# Recognizing a helical face of isochorismatase

A binder approaching a helical surface that mixes hydrocarbon with charge has to settle which groups to cover and which to engage with hydrogen bonds. Burying a nonpolar side chain is usually rewarded, whereas taking water from a charged one has a cost. An isochorismatase from Actinomycetes, possibly a single domain of the protein, posed this problem to an 89-residue minibinder. All structures and changes in binding reported here were predicted, and none was measured.

Target sequence: MNQALSAKRIRADVAELIGCDPTEIEPEENLTDLGLDSVRTMVLIDRWRAAGAASLEYADLAEQPELAHWTELLTGRAA

Starting binder: SSKLYEPDDGNYYVELVKLPSGDYVVQLRNKKKPRKKPIELGQFSSLEEAVDLLALFLWHSFGKVDKVIKEGNVFYIIDEDGNVVRIKE

A model of the two together, with the target as the first chain:
């Protein structure tokens, strides 16, 4: 089932790749420090492109690797 | 260091750089802000590992890599149009 991108989906996807409970991720915590490497970030990009973020690029995420930033970017609320 | 891929209308290019320590880093550099710290994709002691990450990034980000060929200490990244990038220590 192709779930549309939402703050809940994004948090769950990130937590899955890190291997932690979704509630353990603070919105402005550095996701690279939590263990999200470039390979796993590319997996997320593939998933999120398939879910509707067709133009998502690695640098869009990596410039500010924080759940709050990614959520704003992916839900269409980012500037 | 060498600039390996630069999309025409993108803000970044990817490079594989050999550090003075002997390690290899794969990183993104902003075309319009060249003094800004590059975004590191990974750092490795082995050229093979760095080339593998570079090829993976190019394939996932741009869909352009057809194959990687490894012959001794020389690596060839071949894109879907037949263009070849040659990487040697």
């Amino acid at each position: 089932m192709n779930q549309a991108l939402s703050a809940k989906r994004i948090r769950a996807d990130v937590a899955e790749l890190i291997g932690c409970d979704p509630t353990e991720i603070e919105p402005e915590e550095n996701l690279t420090d939590l263990g999200l490497d470039s390979v796993r970030t590319m997996v997320l990009i593939d998933r999120w492109r398939a879910a509707g973020a067709a133009s998502l690029e690695y640098a869009d995420l990596a410039e500010q690797p924080e759940l709050a930033h990614w959520t704003e970017l992916l839900t269409g609320r980012a500037a | 260091s060498s600039k390996l891929y630069e999309p025409d209308d993108g803000n970044y290019y990817v490079e594989l750089v050999k550090l003075p320590s002997g390690d290899y880093v794969v990183q993104l550099r902003n075309k319009k802000k060249p003094r800004k710290k590059p975004i590191e994709l990974g750092q490795f002691s082995s050229l093979e590992e760095a080339v593998d990450l570079l090829a993976l990034f190019l394939w996932h980000s741009f869909g352009k890599v057809d194959k990687v060929i490894k012959e001794g200490n020389v690596f060839y990244i071949i894109d879907e149009d037949g263009n070849v990038v040659r990487i040697k220590e």

In the starting model, the binder's first helix laid Leu56, Phe57 and His60 against the target's Met42, with further contacts to the target's Val39, Asp46 and Tyr58. The binder's strands contributed Tyr12, Leu28, Ile39 and Leu41, which between them met the target's Ser38, Tyr58, Ala59, Ala62 and Glu63. Each candidate was made from the best design so far, called the parent, and compared with it. Every change was in the binder.

## 1. Changes at Leu28, Leu56 and Phe57

Putting methionine in place of both Leu28 and Leu56, with glycine in place of Phe57, was predicted to make binding much weaker. In the parent, Leu28 on the third strand touched the target's Tyr58, while helical Leu56 and Phe57 covered the target's Val39, Met42 and Tyr58. No reliable pose emerged for the candidate. Glycine removed an aromatic ring and tends to loosen helices, making it a plausible culprit, though its effect was not isolated.

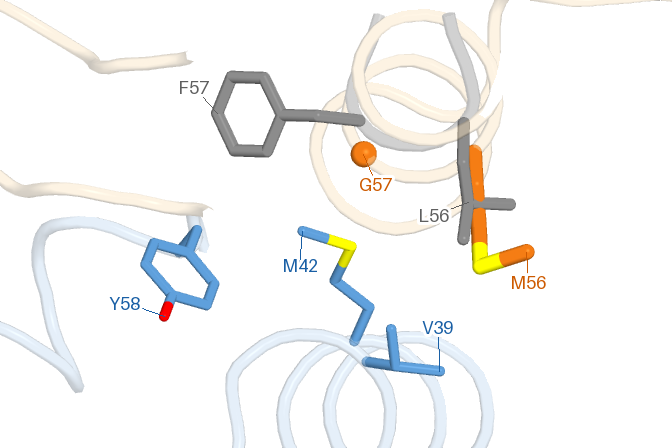
Methionine in place of Leu56 and glycine in place of Phe57 near the target's Val39, Met42 and Tyr58, with old side chains gray, new ones orange and target residues blue. The close-ups each come from a single predicted structure, whose polar contacts are dashed; the text counts only contacts that most of the models share.

## 2. Changes at Tyr12, Leu53 and Phe57

According to the prediction, phenylalanine in place of both Tyr12 and Leu53, with tyrosine in place of Phe57, made the binder far worse at holding the target. Tyr12, on the second strand, had rested on the target's Ala59 and Glu63 and hydrogen-bonded to the latter. Phenylalanine lacked the hydroxyl for that bond, while the two helical changes added bulk near the target's Met42. The candidate could not be placed with confidence, so these liabilities remained conjectures.

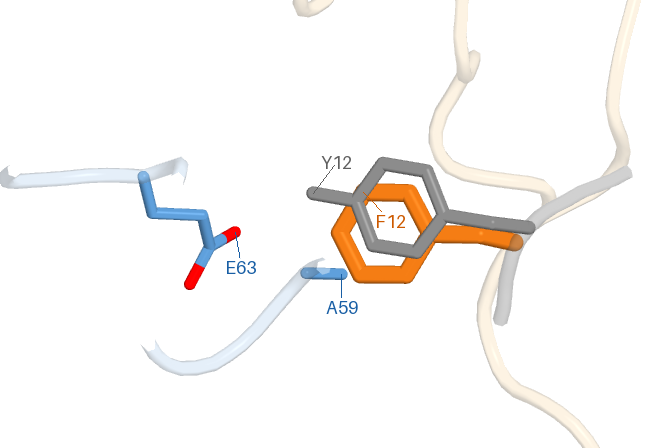
Phenylalanine in place of Tyr12, with the target's Ala59 and Glu63.

## 3. Changes at Trp59, His60 and Asp66

Taken together, asparagine in place of Trp59, phenylalanine in place of His60 and glutamate in place of Asp66 appeared to favor binding strongly in the model. Binder positions 59, in the helix, and 66, on the fifth strand, had no lasting contact with the target before or after. His60 had touched the target's Met42 and hydrogen-bonded to its Asp46. Phe60 gave up the bond but lay against Met42, Ile45 and Asp46. Broader nonpolar coverage may have outweighed the polar link, although the gain belonged to the three changes jointly. All were carried forward in the new parent.

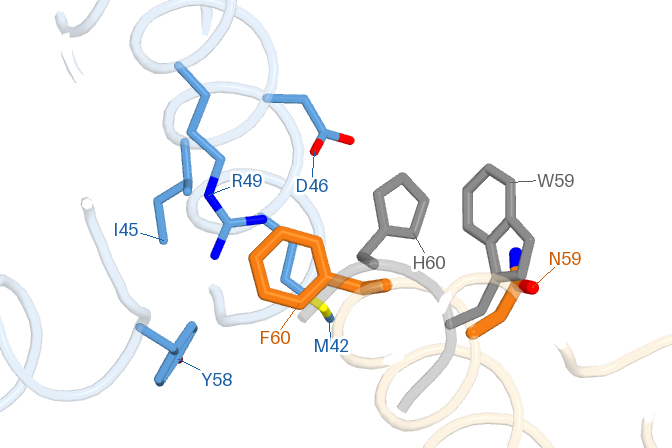
Phenylalanine in place of His60 and asparagine in place of Trp59, with the target's Met42, Ile45, Asp46, Arg49 and Tyr58.

## 4. Changes at Ile39, Phe57 and Phe60

Put simply, proline in place of Ile39, isoleucine in place of Phe57 and tyrosine in place of Phe60 were expected to make this binder stick much less tightly. Ile39, on the fourth strand, had covered the target's Ala59 and Ala62, and both helical rings had rested on its Met42. Proline suits strands poorly, and the other changes reshaped the cover over Met42. With no trustworthy pose, the blame could not be apportioned.

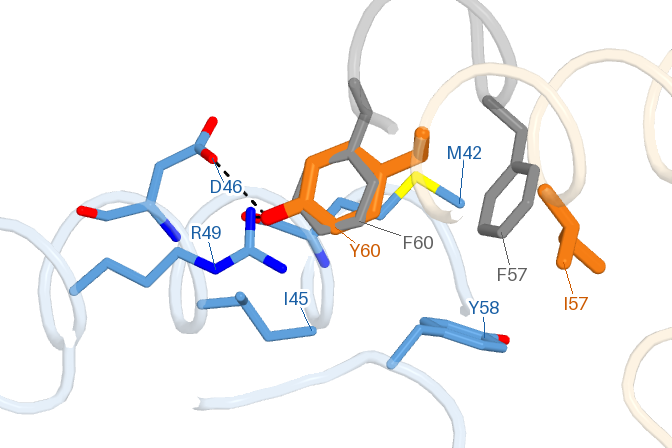
Tyrosine in place of Phe60 and isoleucine in place of Phe57, with the target's Met42, Ile45, Asp46, Arg49 and Tyr58.

## 5. Changes at Tyr12, Leu41 and Phe60

Introducing phenylalanine in place of Tyr12, isoleucine in place of Leu41 and leucine in place of Phe60 was computed to weaken binding. Phe12 stayed on the target's Ala59 but lost the hydrogen bond to Glu63. Ile41, on the fourth strand, kept the backbone hydrogen bond to the target's Ser38 and the contact with Tyr58, but no longer packed against the serine. Leu60 retained the target's Met42 and Ile45 and exchanged Asp46 for Arg49, adding a backbone hydrogen bond there. Elsewhere, the binder's Leu28 reached the target's Ala59 and its Ile39 left Ala62. The new contacts apparently did not repay the losses.

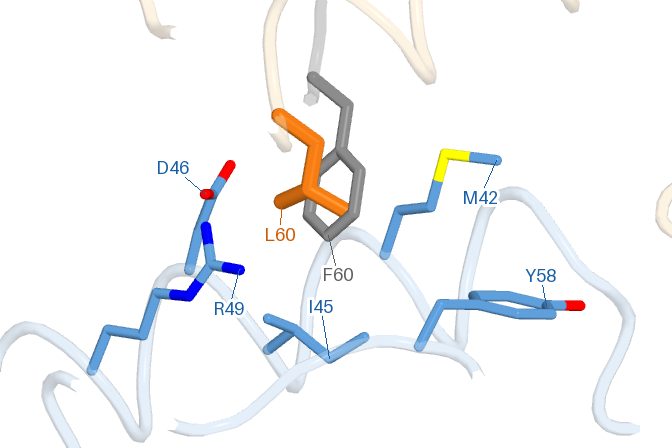
Leucine in place of Phe60, with the target's Met42, Ile45, Asp46, Arg49 and Tyr58.

## 6. A change at Glu40

According to the prediction, valine in place of Glu40 left the binder about as good at holding the target. Neither residue engaged the target consistently. Neighboring side chains on a strand point in alternate directions, so this position, between the binder's Ile39 and Leu41, probably faced away. The parent was retained.

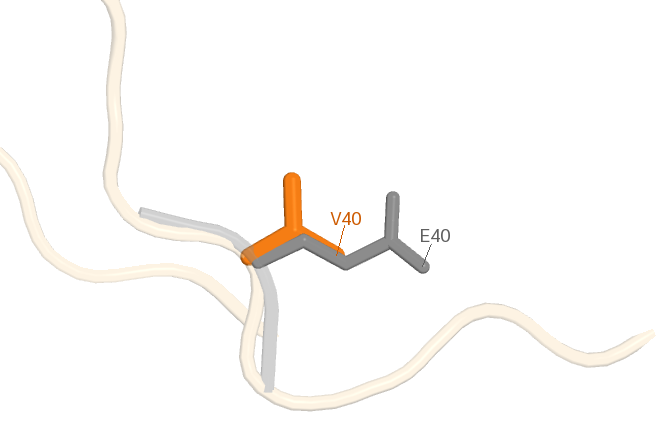
Valine in place of Glu40, with no target residue near enough to be drawn.

## 7. A change at Phe60

Taken on its own, tyrosine in place of Phe60 appeared to disfavor predicted binding strongly. The new ring still met the target's Met42, and a backbone hydrogen bond formed with Arg49, but the packing against Ile45 and Asp46 disappeared. The added hydroxyl, which needs both room and a polar partner, presumably kept the ring from seating as before. This change alone could have accounted for the outcome of candidate 4.

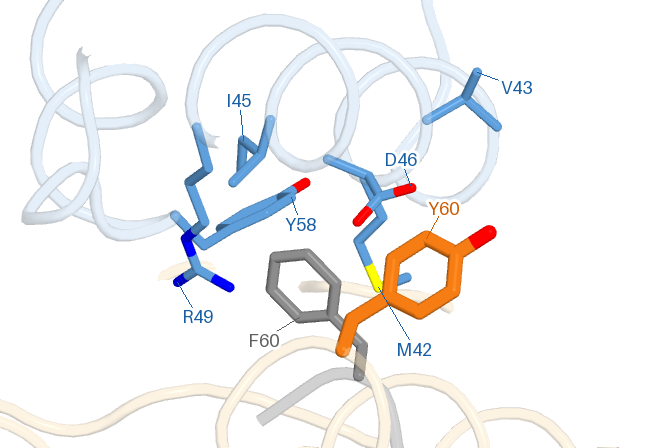
Tyrosine in place of Phe60, with target residues including Met42, Ile45, Asp46 and Arg49.

## 8. A change at Phe57

In plain terms, alanine in place of Phe57 was predicted to make this binder stick far less tightly. The ring had spanned the target's Met42 and Tyr58, whereas the methyl group only grazed the methionine. Since alanine suits helices well, lost packing was the likelier cause. Methionine's sulfur and tyrosine's ring are both good partners for an aromatic side chain.

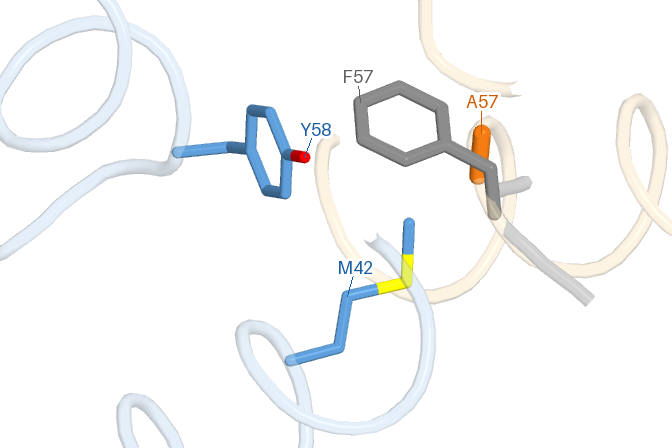
Alanine in place of Phe57, with the target's Met42 and Tyr58.

## 9. A change at Lys36

Giving the binder arginine in place of Lys36 was expected to make little difference to binding. The lysine, in a loop, had only brushed the target's Glu63, and arginine made no persistent contact. The positive charge was conserved, but no stable ion pair resulted. The change was not kept.

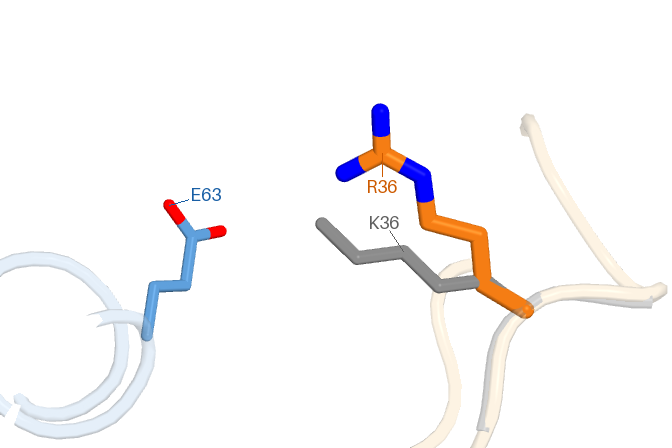
Arginine in place of Lys36, with the target's Glu63.

## 10. A change at Ile39

According to the prediction, valine in place of Ile39 made the binder much worse at holding the target. Isoleucine had reached both Ala59 and Ala62 of the target, and valine, one carbon shorter, kept only Ala62. Alanines project so little that the binder probably had to supply the reach.

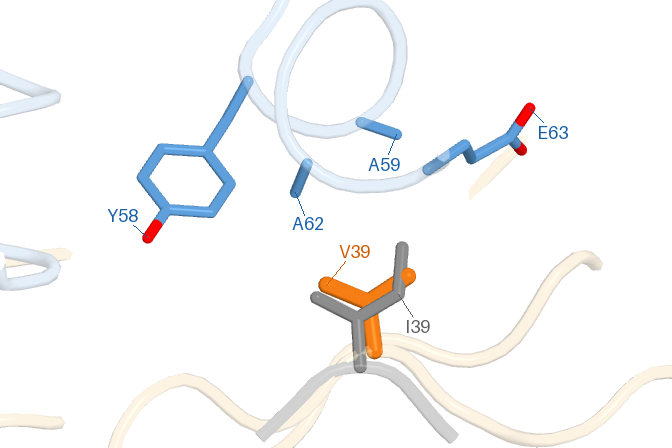
Valine in place of Ile39, with the target's Tyr58, Ala59, Ala62 and Glu63.

## 11. A change at Leu53

By itself, valine in place of Leu53 appeared strongly unfavorable to computed binding. This helical leucine had lightly touched the target's Ser38, Val39 and Met42, and valine grazed only Ser38. In addition, the binder's Leu28 lost the target's Tyr58, and its Leu56 lost Met42. Leu53 therefore seemed to brace the interface, a role that a shorter, β-branched residue would fill poorly in a helix.

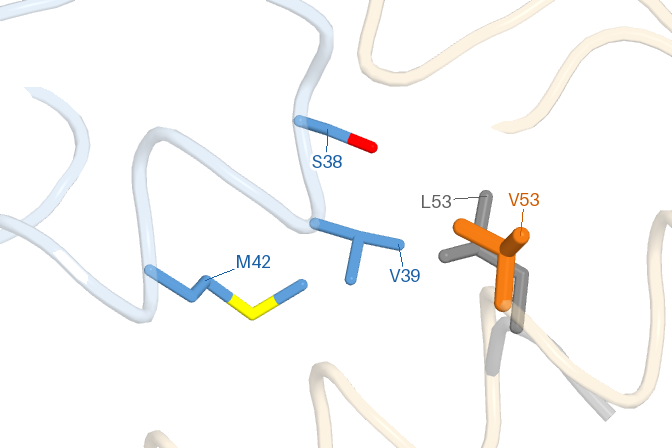
Valine in place of Leu53, with the target's Ser38, Val39 and Met42.

## 12. A change at Leu28

Put simply, glycine in place of Leu28 was modelled as making this binder stick much less tightly. The position's contact with the target's Tyr58 vanished, as did the binder's Tyr12 hydrogen bond to the target's Glu63 and its Phe57 contact with Met42. A new hydrogen bond from the binder's Asn30 to Glu63 did not make up for them. The spread of the damage suggested that Leu28 supported neighboring side chains.

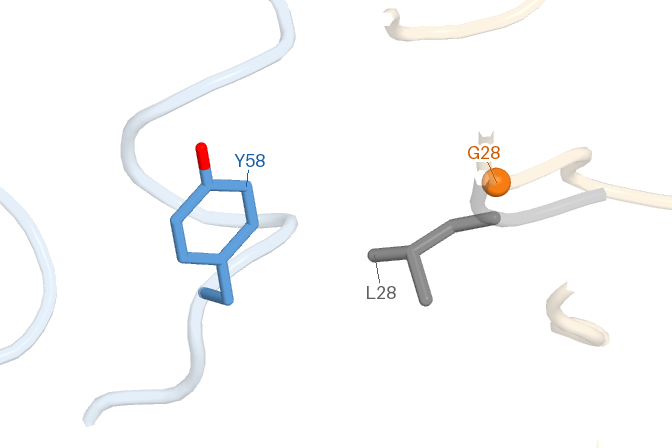
Glycine in place of Leu28, with the target's Tyr58.

## 13. Changes at Lys36, Leu41 and Phe57

Installing leucine in place of Lys36, glutamate in place of Leu41 and valine in place of Phe57 was predicted to weaken binding greatly. No dependable pose was found. Glutamate brought a charge where leucine had nestled against the target's Ser38 and Tyr58, and valine removed the ring between its Met42 and Tyr58. Either seemed a likelier cause than the peripheral loop change.

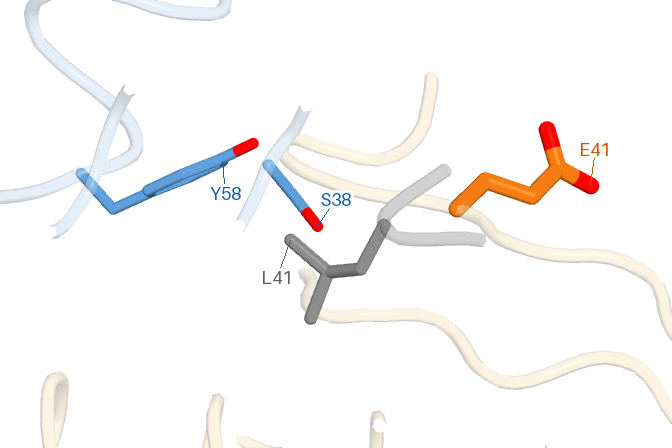
Glutamate in place of Leu41, laid onto the parent's pose, with the target's Ser38 and Tyr58.

## 14. Changes at Leu28, Phe57 and Phe60

According to the prediction, phenylalanine in place of Leu28, with tyrosine in place of both Phe57 and Phe60, left the binder far worse at holding the target. All three enlarged side chains that had lain on the target's Met42 or Tyr58, and the pose became uncertain. Because Tyr60 had been costly alone, little could be concluded about the other two.

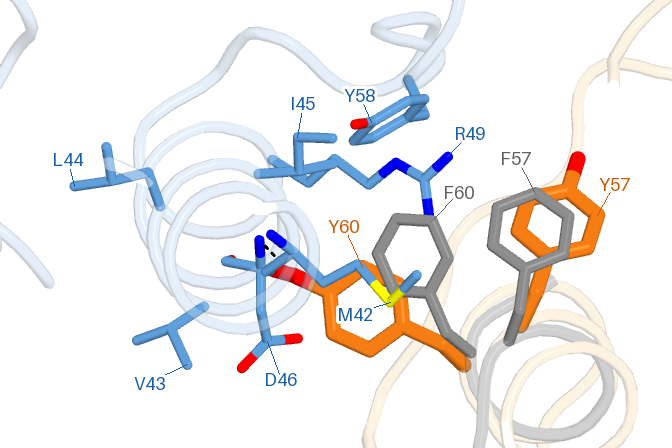
Tyrosine in place of Phe60 and of Phe57, with target residues including Met42, Ile45, Asp46 and Tyr58.

## 15. Changes at Ile39, Leu41 and Leu53

As a group, aspartate in place of Ile39, alanine in place of Leu41 and lysine in place of Leu53 appeared to disfavor binding heavily in the calculation. The model settled on no convincing arrangement. The changes stripped hydrocarbon from beside the target's Ala59, Ala62 and Tyr58 and put a charge near its Val39 and Met42, any of which might have contributed.

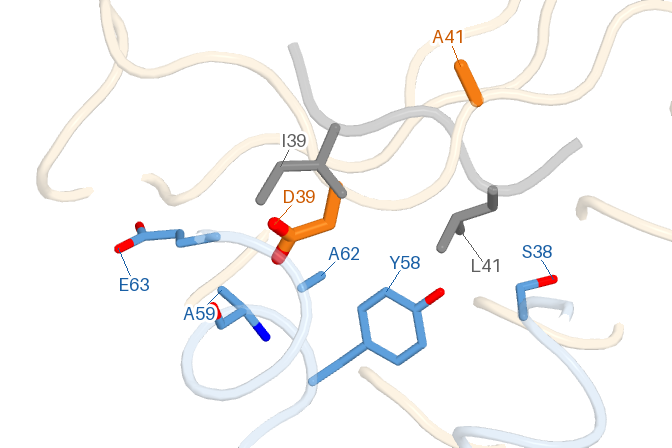
Aspartate in place of Ile39 and alanine in place of Leu41, laid onto the parent's pose, with the target's Ser38, Tyr58, Ala59, Ala62 and Glu63.

## 16. A change at Phe60

In short, aspartate in place of Phe60 was expected to make this binder stick far less tightly. The candidate had no reliable pose. A small carboxylate could hardly replace the ring over the target's Met42 and Ile45, and it would probably be repelled by Asp46.

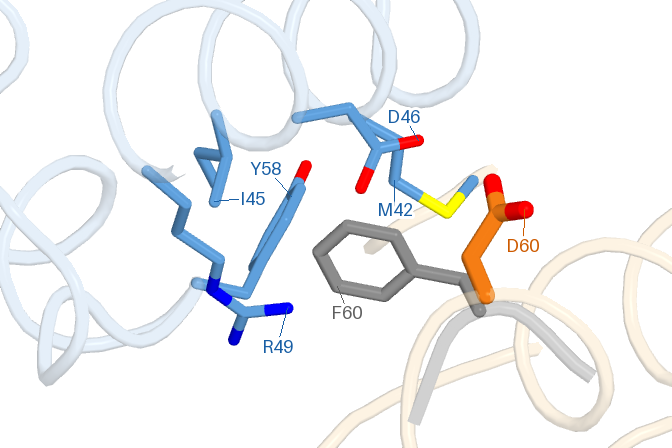
Aspartate in place of Phe60, laid onto the parent's pose, with the target's Met42, Ile45, Asp46, Arg49 and Tyr58.

## 17. A change at Pro7

Supplying methionine in place of Pro7 was predicted to make binding tighter. Neither residue, on the first strand, held any regular contact with the target. The binder's Ile39 gained contact with the target's Glu63, while its Leu28 drew away from Tyr58. These shifts did not clearly explain the gain, though replacing proline may have relaxed the strand. The candidate became the parent.

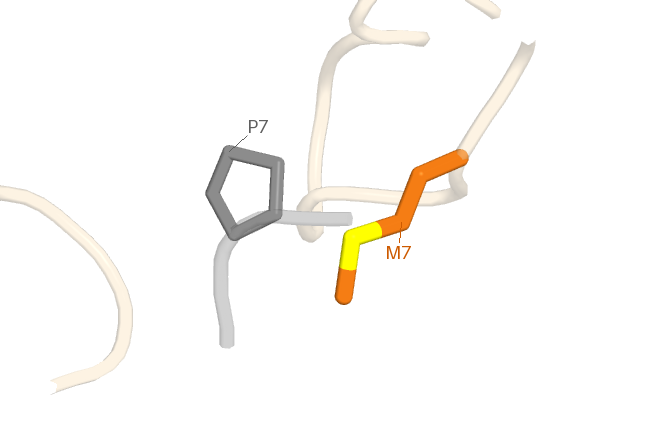
Methionine in place of Pro7, with the previous binder laid onto the new pose and no target residue near enough to be drawn.

## 18. Changes at Asn30, Ile39 and Leu56

According to the prediction, arginine in place of Asn30, aspartate in place of Ile39 and valine in place of Leu56 made the binder worse at holding the target. On the third strand, Asn30 had only skimmed the target's Glu63. Arginine formed a salt bridge with it, lay against the target's Ala59 and hydrogen-bonded to that residue's backbone. The binder's Leu28 also regained the target's Tyr58. However, Asp39 lost the target's Ala59 and Glu63, keeping Ala62, Val56 lost the target's Val39, and the binder's Tyr12 no longer bonded to Glu63. The arginine may have softened these losses, but it was never tried alone.

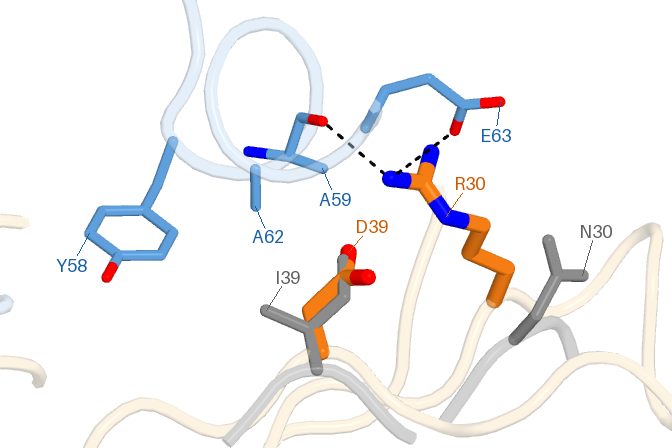
Aspartate in place of Ile39 and arginine in place of Asn30, with the target's Tyr58, Ala59, Ala62 and Glu63.

## What the target wants from a binder

Candidate 17 was the best design, with a confidently modelled interface and predicted binding far better than the start's. It carried Met7, Asn59, Phe60 and Glu66, of which only Phe60 touched the target steadily.

Final binder: SSKLYEMDDGNYYVELVKLPSGDYVVQLRNKKKPRKKPIELGQFSSLEEAVDLLALFLNFSFGKVEKVIKEGNVFYIIDEDGNVVRIKE

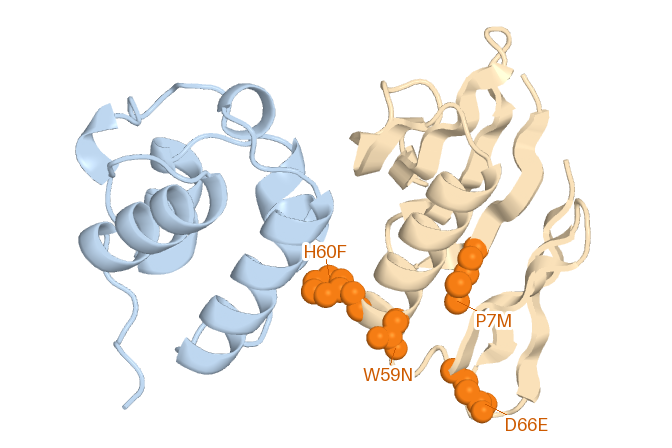
The final complex, with the target pale blue, the binder pale orange and the side chains that differ from the start as orange spheres.

The predictions favored a closely fitted nonpolar cover over the target's Met42, Ile45 and Tyr58. On the binder's helix, this meant phenylalanine at 57 and 60, beside a leucine at 56 that reached the target's Val39. On the strands, they favored isoleucine at 39 over the target's Ala59 and Ala62. The best design also kept Leu41, with its backbone hydrogen bond to the target's Ser38, and Tyr12, bonded to the target's Glu63, although these two and Leu56 were only ever changed in combination. The leucines at binder positions 28 and 53 seemed to matter as supports, while positions 36 and 40 tolerated the changes tried.

The predictions argued against shrinking the side chains at binder positions 28, 39, 53 and 57, and against a hydroxyl or a negative charge at 60. New hydrogen bonds, and even a salt bridge, did not rescue candidates that had given up nonpolar packing.